Researcher: The target is crotonobetainyl-CoA:carnitine CoA-transferase.

Target sequence: MNNQHNQPSSRRGRPRTEDAASRRKSIIAHAYRAFIELGFASTSTAEVARRAKVSKRTLYEVFSDKQALFAAVVSEHRHLLLDLPRPEQEQCSVDTCLFRIFRLDISDEEYQEREAILRLMTRESVLFPELSDYLYENKAVRSREMLMAWLQSAGGEKNLQPGCLEVYAGMLMDIVFGALVPHRRVNTAGQRKEITEHIKQRIRIALRGMGWLHD

Starting minibinder: DEINEVLDENPELRYLFMRILFFNPSSSSSSSSSSSSSRRRRLWDRARRLVLRAVKKLRKKKKKKR

The predicted pose of the binder on its target:
Amino acid sequence: MNNQHNQPSSRRGRPRTEDAASRRKSIIAHAYRAFIELGFASTSTAEVARRAKVSKRTLYEVFSDKQALFAAVVSEHRHLLLDLPRPEQEQCSVDTCLFRIFRLDISDEEYQEREAILRLMTRESVLFPELSDYLYENKAVRSREMLMAWLQSAGGEKNLQPGCLEVYAGMLMDIVFGALVPHRRVNTAGQRKEITEHIKQRIRIALRGMGWLHD
Amino acid sequence: DEINEVLDENPELRYLFMRILFFNPSSSSSSSSSSSSSRRRRLWDRARRLVLRAVKKLRKKKKKKR
Repeated sequence: MNNQHNQPSSRRGRPRTEDAASRRKSIIAHAYRAFIELGFASTSTAEVARRAKVSKRTLYEVFSDKQALFAAVVSEHRHLLLDLPRPEQEQCSVDTCLFRIFRLDISDEEYQEREAILRLMTRESVLFPELSDYLYENKAVRSREMLMAWLQSAGGEKNLQPGCLEVYAGMLMDIVFGALVPHRRVNTAGQRKEITEHIKQRIRIALRGMGWLHD
Repeated sequence: DEINEVLDENPELRYLFMRILFFNPSSSSSSSSSSSSSRRRRLWDRARRLVLRAVKKLRKKKKKKR
């Protein structure tokens, strides 16, 4: 039966699950813009509540404090940095999956958004070192662990010892992020394309060395 | 601002922050959570000091040019 009837909630309660999820996303979106415009220190939860058109009480029901709100902003954007987990049943070669995981083929708009969140995270963590600890402890950033889990799944029955996954994940992350050091100001689409193709070649070389890729 | 400017002009510092933040430099599973957090915080604080030192140098350069 292909037709599913969405029954409207018969609850008389104020928040429904759909309303709560939409409200959370709206608060996060407004918090993001406020943090970009004002910085962490100058952004109050009251200001975010005002922008999101919710009461201060409603905001506190969703987020306990400004640090929790900041971590939620980071979590909402982390797919621009390392796109994991991948969709279930994704059908692609290992190299194509890795190119998607590392977001190597993003639009100019997505690139600018990624740069904005990276600048926000690093700048505010320089000013407020507790944010770095909070982001890590509240699992807003767990990229290495997520990549190792994906490699475990992608490796299947291959000869995977626990130390191999750590080495492979470290190597792949270094290839992607290390290649950006000589060209830290990537200001044109042509420069990004050239760097991206170089990174892809290095990933393929590594995969061949691991025995995970054949032409 | 000057922090963003320093990070834009010093990709090695930007990379160092990304490594600490995303790569989890903690060592083995032998760490208590306080020990692991302490090590990461010390690495982060060292990277912070490098950025702040570079900001100070940038401010001196701007005063000298003007």

Modeller: No binder here has been made or tested; structures and binding effects alike are predictions.

Researcher: Rate the binder mutations asparagine 4 to tyrosine and leucine 21 to alanine: are they predicted to help, hurt or be neutral?

Modeller: Neutral. Tyr4 lies against target Arg119 and Arg123, which asparagine only grazed, while Ala21 loses leucine's contacts with target Met121 and Val141. Gain and loss may cancel. The starting design remains the incumbent.

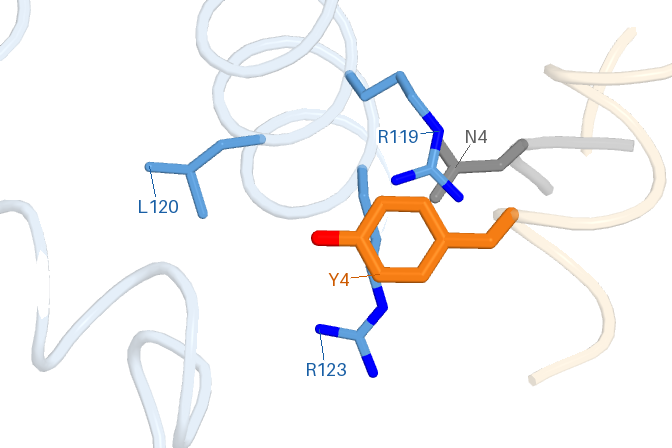
Asparagine 4 to tyrosine near Arg119 and Arg123, with the old side chain gray, the new orange and target residues blue. In every panel, a dashed line is a polar contact in that particular model; some don't hold up in repeat predictions, and the text doesn't count them.

Researcher: With leucine 7 to phenylalanine and leucine 21 to phenylalanine, is the modelled binder stronger or weaker than the incumbent?

Modeller: Stronger, so both mutations carry forward. In the first helix, Phe7 keeps target Thr122 and adds Val126. In the second, Phe21 keeps target Met121 and trades Val141 for Thr122 and Ser125. Larger rings plausibly cover this uncharged surface better, though this variant cannot divide the credit.

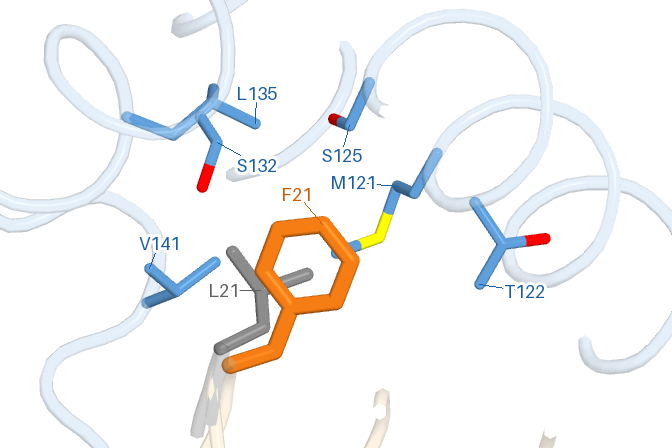
Leucine 21 to phenylalanine, with target Met121, Thr122, Ser125 and Val141.

Researcher: Is the predicted effect of glutamate 9 to alanine and asparagine 24 to glutamate positive, negative or null?

Modeller: Null. Ala9 gives up a salt bridge to target Arg185, and loop residue 24 loses its hydrogen bond and packing with target Tyr136. Neither interaction appears essential, and the incumbent stays.

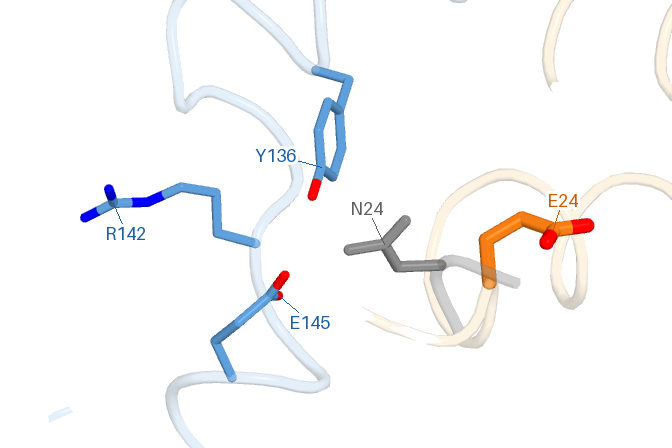
Asparagine 24 to glutamate, with target Tyr136, Arg142 and Glu145.

Researcher: Weaker or stronger in prediction: arginine 19 to lysine with leucine 52 to isoleucine?

Modeller: Neither, so both are dropped. Lys19 keeps the positive charge but only brushes target Asp174, where arginine formed a salt bridge. Ile52, in the third helix, slips off target Val126. Both losses seem tolerable.

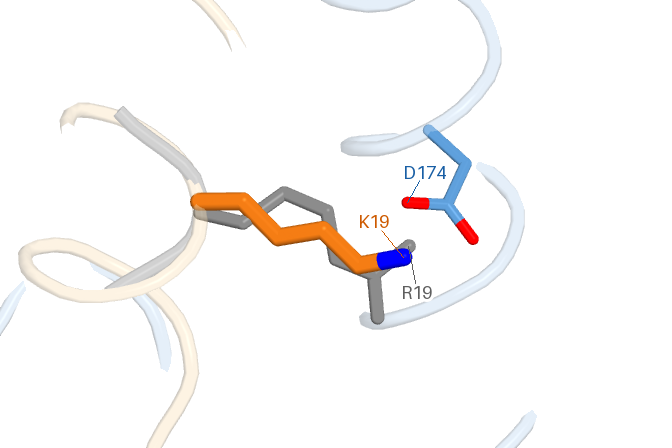
Arginine 19 to lysine beside target Asp174.

Researcher: I'm considering ordering asparagine 4 to tryptophan with arginine 41 to tyrosine. Is it expected to bind better or worse?

Modeller: Worse. Trp4 gains packing and a backbone hydrogen bond at target Arg119, but binder Asp8 loses its salt bridge to that residue. Neutral Tyr41 cannot replace arginine's salt bridge to target Asp133. The lost charge pairs may outweigh the gain.

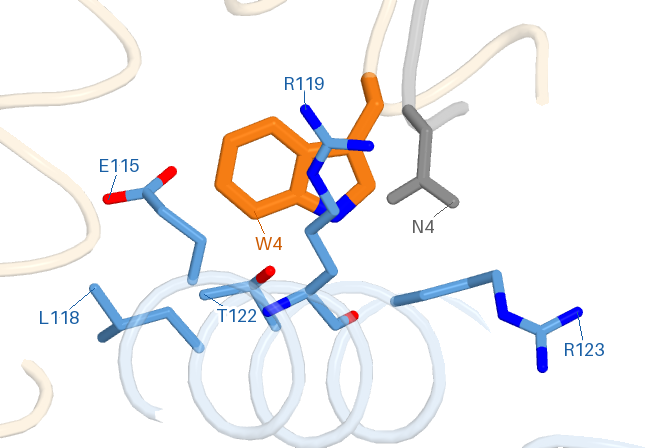
Asparagine 4 to tryptophan, with target Arg119, Thr122 and Arg123.

Researcher: Good or bad for predicted binding: arginine 48 to phenylalanine and leucine 52 to asparagine?

Modeller: Neither. Phe48 loses a hydrogen bond to the backbone of target Val126 but still rests on Val126 and Pro129, and adds Ser125. Asn52 leaves Val126. Packing at 48 may compensate. The incumbent stands.

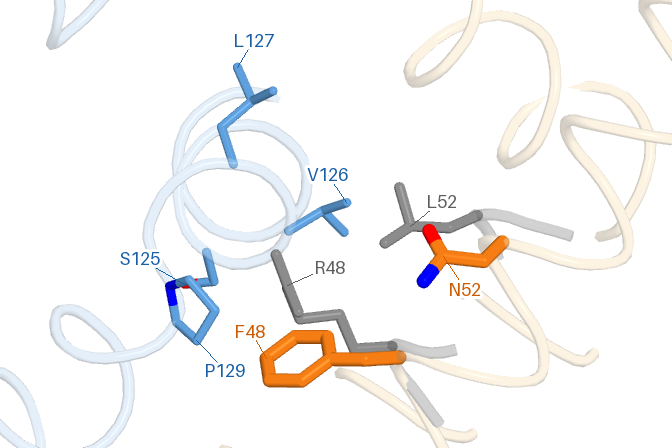
Arginine 48 to phenylalanine and leucine 52 to asparagine, with target Ser125, Val126 and Pro129.

Researcher: How do the predictions rate phenylalanine 22 to tyrosine with arginine 40 to methionine?

Modeller: They hurt. Phe22 nestles among target Leu81, Met121, Val141, Ser143 and Phe177, with a backbone hydrogen bond to Arg144. Tyr22 touches only Leu81 and Leu118, perhaps because its hydroxyl suits this greasy pocket poorly. Met40 also loses arginine's hydrogen bonds to target Ser132, salt bridge to Asp133 and packing on Tyr136. Either mutation could be responsible.

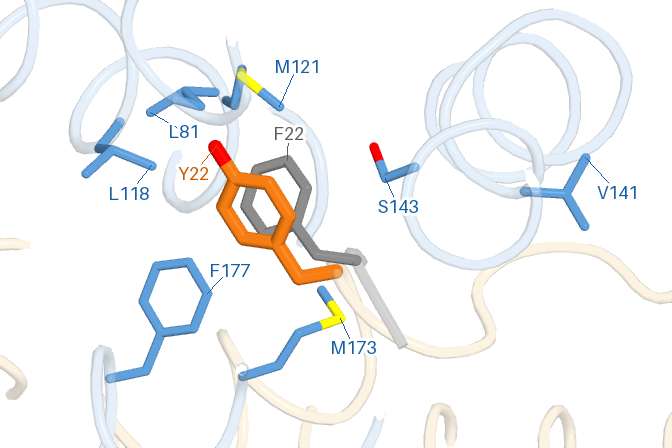
Phenylalanine 22 to tyrosine, with target Leu81, Leu118, Met121 and Phe177.

Researcher: Does phenylalanine 7 to serine with serine 26 to valine give a stronger or weaker modelled binder?

Modeller: A weaker one. Little Ser7 loses target Val126 and scarcely reaches Thr122. Val26, in the loop, settles against target Glu166, but that apparently cannot make up for the missing ring.

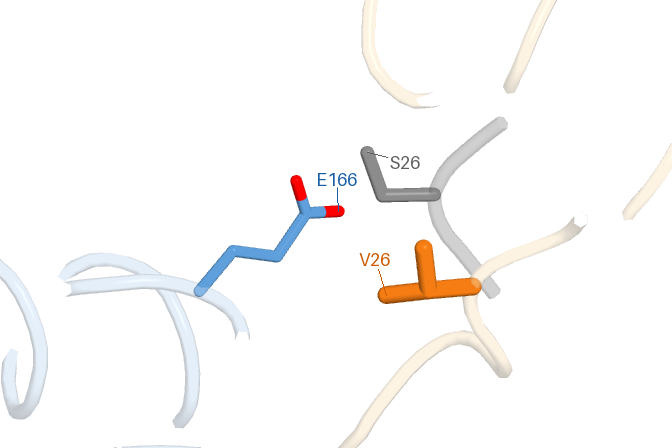
Serine 26 to valine near target Glu166, with the old binder overlaid on the new pose.

Researcher: What is the computed effect on affinity of tryptophan 44 to threonine and arginine 48 to glutamate?

Modeller: Negative. Trp44 covers target Ser125 and Ser132, while the much smaller threonine holds no lasting contact. Glu48 keeps target Pro129 but loses Val126, whose backbone carbonyl it cannot donate a hydrogen bond to. Both mutations probably loosen the third helix's grip.

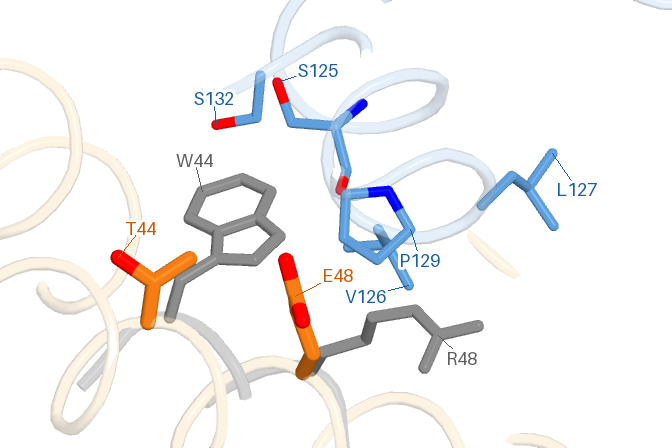
Tryptophan 44 to threonine and arginine 48 to glutamate, with target Ser125, Val126, Pro129 and Ser132.

Researcher: Is the binder predicted weaker or stronger with phenylalanine 21 to leucine and serine 28 to glutamate?

Modeller: Neither. Leu21 touches target Ser132 instead of Met121, Thr122 and Ser125, and loop residue 28 has no stable contact either way. This hints that Phe7 supplied more of the earlier gain, though the incumbent keeps Phe21.

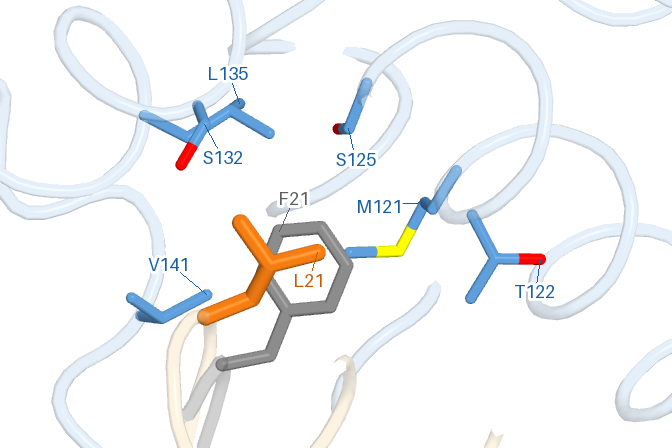
Phenylalanine 21 to leucine, with target Met121, Thr122, Ser125 and Ser132.

Researcher: Suppose I order phenylalanine 7 to tyrosine with aspartate 8 to glutamate. Should I expect better or worse binding?

Modeller: Worse. Glu8 preserves the salt bridge to target Arg119, while Tyr7 keeps Thr122 but loses Val126. That makes the added hydroxyl the likelier cause, although binder Asn24 also lets go of target Tyr136.

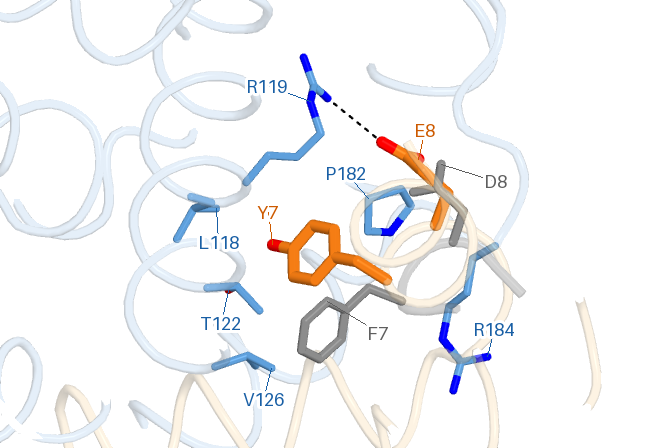
Phenylalanine 7 to tyrosine and aspartate 8 to glutamate, with target Arg119, Thr122 and Val126.

Researcher: Are asparagine 4 to aspartate and arginine 14 to phenylalanine good or bad for modelled binding?

Modeller: Neither. Asp4 gains a salt bridge to target Arg123. Phe14 exchanges one with target Glu115 for packing against Leu118, Thr122, Val181 and Arg184. Binder Phe22 and Phe23 each shed a contact, which may offset the gains. The incumbent is unchanged.

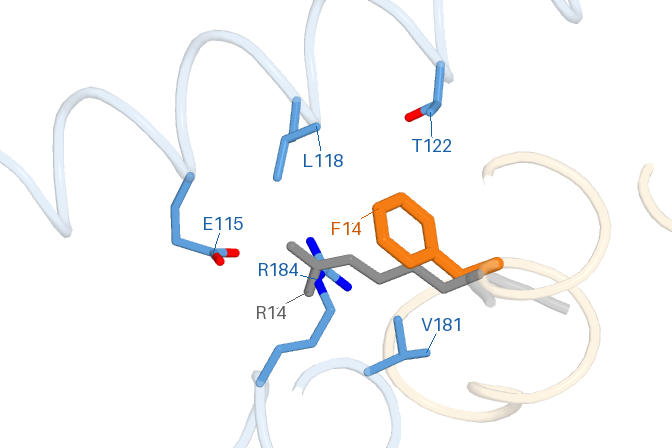
Arginine 14 to phenylalanine, with target Glu115, Leu118, Thr122 and Val181.

Researcher: Rate aspartate 8 to isoleucine with phenylalanine 17 to histidine: what is predicted?

Modeller: They hurt. Uncharged Ile8 forfeits the salt bridge to target Arg119. His17, smaller and more polar than phenylalanine, loses target Thr122 and only skims Val126. Both losses could contribute.

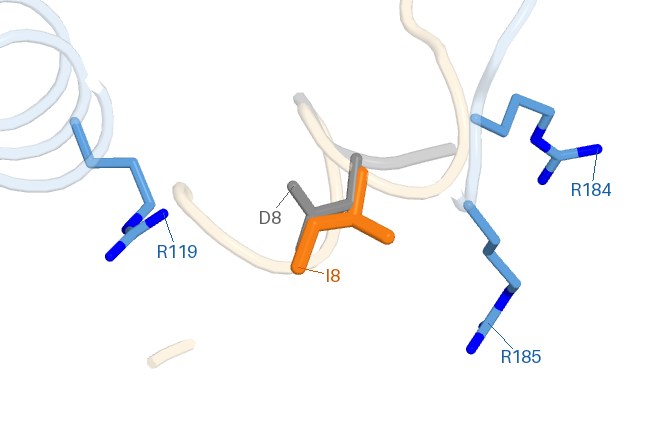
Aspartate 8 to isoleucine, with target Arg119, Arg184 and Arg185.

Researcher: Is aspartate 8 to glutamate with tyrosine 15 to phenylalanine computed to be stronger or weaker than the incumbent?

Modeller: Neither; it is equivalent and is not kept. Glu8 hardly reaches target Arg119 this time. Phe15 loses the hydrogen bond to target Asp174 but keeps Phe177 and Gly178 and adds Val181, suggesting the ring matters more than its hydroxyl.

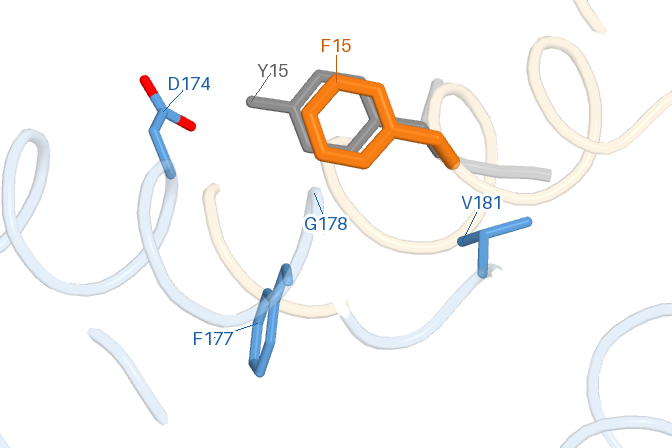
Tyrosine 15 to phenylalanine, with target Asp174, Phe177, Gly178 and Val181.

Researcher: Positive, negative or null for predicted affinity: methionine 18 to isoleucine and arginine 40 to phenylalanine?

Modeller: Strongly positive, and this variant becomes the incumbent. Ile18 touches target Leu118 and Phe177 just as methionine did. Phe40 gives up arginine's polar bonds and lies against target Ser132 and Tyr136. Binder Phe22 and Ser26 gain hydrogen bonds to target Ser143 and Glu145, respectively. Stiffer hydrophobic side chains may seat better, but the contacts don't fully explain so large a gain, and neither mutation is isolated.

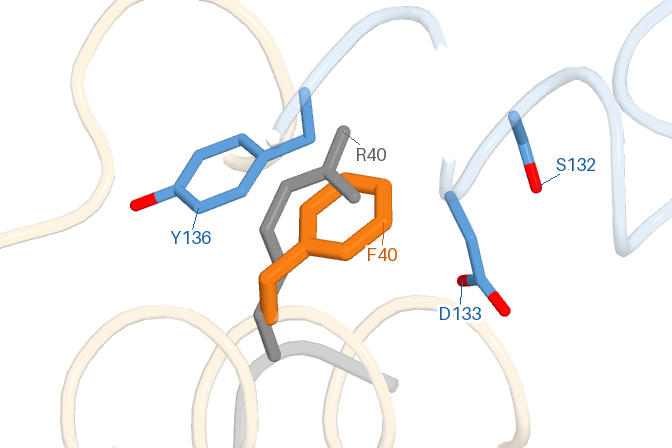
Arginine 40 to phenylalanine, with target Ser132, Asp133 and Tyr136.

Researcher: Weaker or stronger in the model: arginine 19 to glutamate with leucine 52 to phenylalanine?

Modeller: Far weaker. Glu19 puts a negative charge beside target Asp174, where arginine made a salt bridge, while Phe52 retains target Val126. Since the earlier lysine variant tolerated losing that bridge, repulsion is the likely cause.

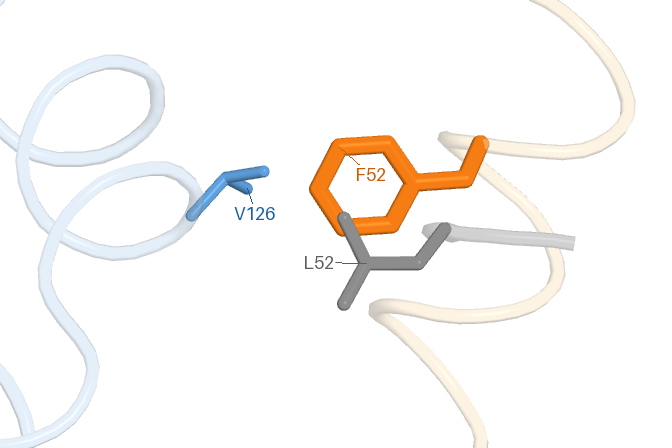
Leucine 52 to phenylalanine beside target Val126.

Researcher: Which design comes out best?

Modeller: The one carrying Phe7, Ile18, Phe21 and Phe40, predicted to bind far better than the start, with a confidently modelled interface.

Final sequence: DEINEVFDENPELRYLFIRIFFFNPSSSSSSSSSSSSSRFRRLWDRARRLVLRAVKKLRKKKKKKR

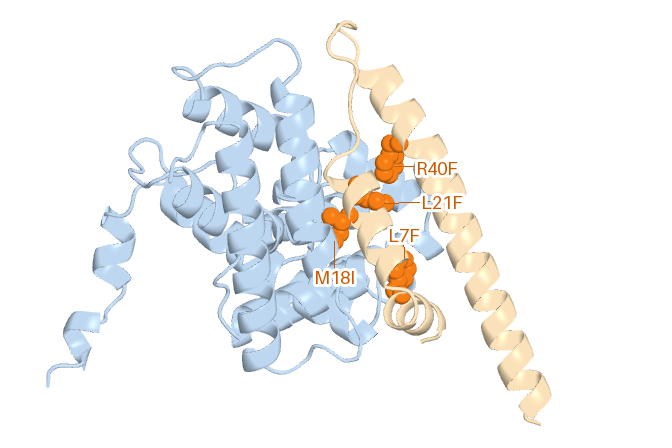
The final complex, with the target pale blue, the binder pale orange and side chains that differ from the start as orange spheres.

Researcher: What does this target want from a binder?

Modeller: The predictions favor a hydrophobic core edged with complementary charges, though paired mutations make each preference an inference. On the binder, that means phenylalanines at 7 and 17 around target Thr122, a ring at 15 and isoleucine at 18 against target Phe177, and phenylalanine at 22 by target Leu81 and Met121. The third helix does best with Phe40 on target Tyr136, bulky Trp44 on Ser125 and a large residue at 48 covering Val126 and Pro129.

Keep binder position 8 acidic for target Arg119, and 19 and 41 basic for target Asp174 and Asp133. Positions 21 and 52 look forgiving. Avoid polar replacements for the rings at 7, 17 and 22, shrinking 44, and above all a negative charge at 19.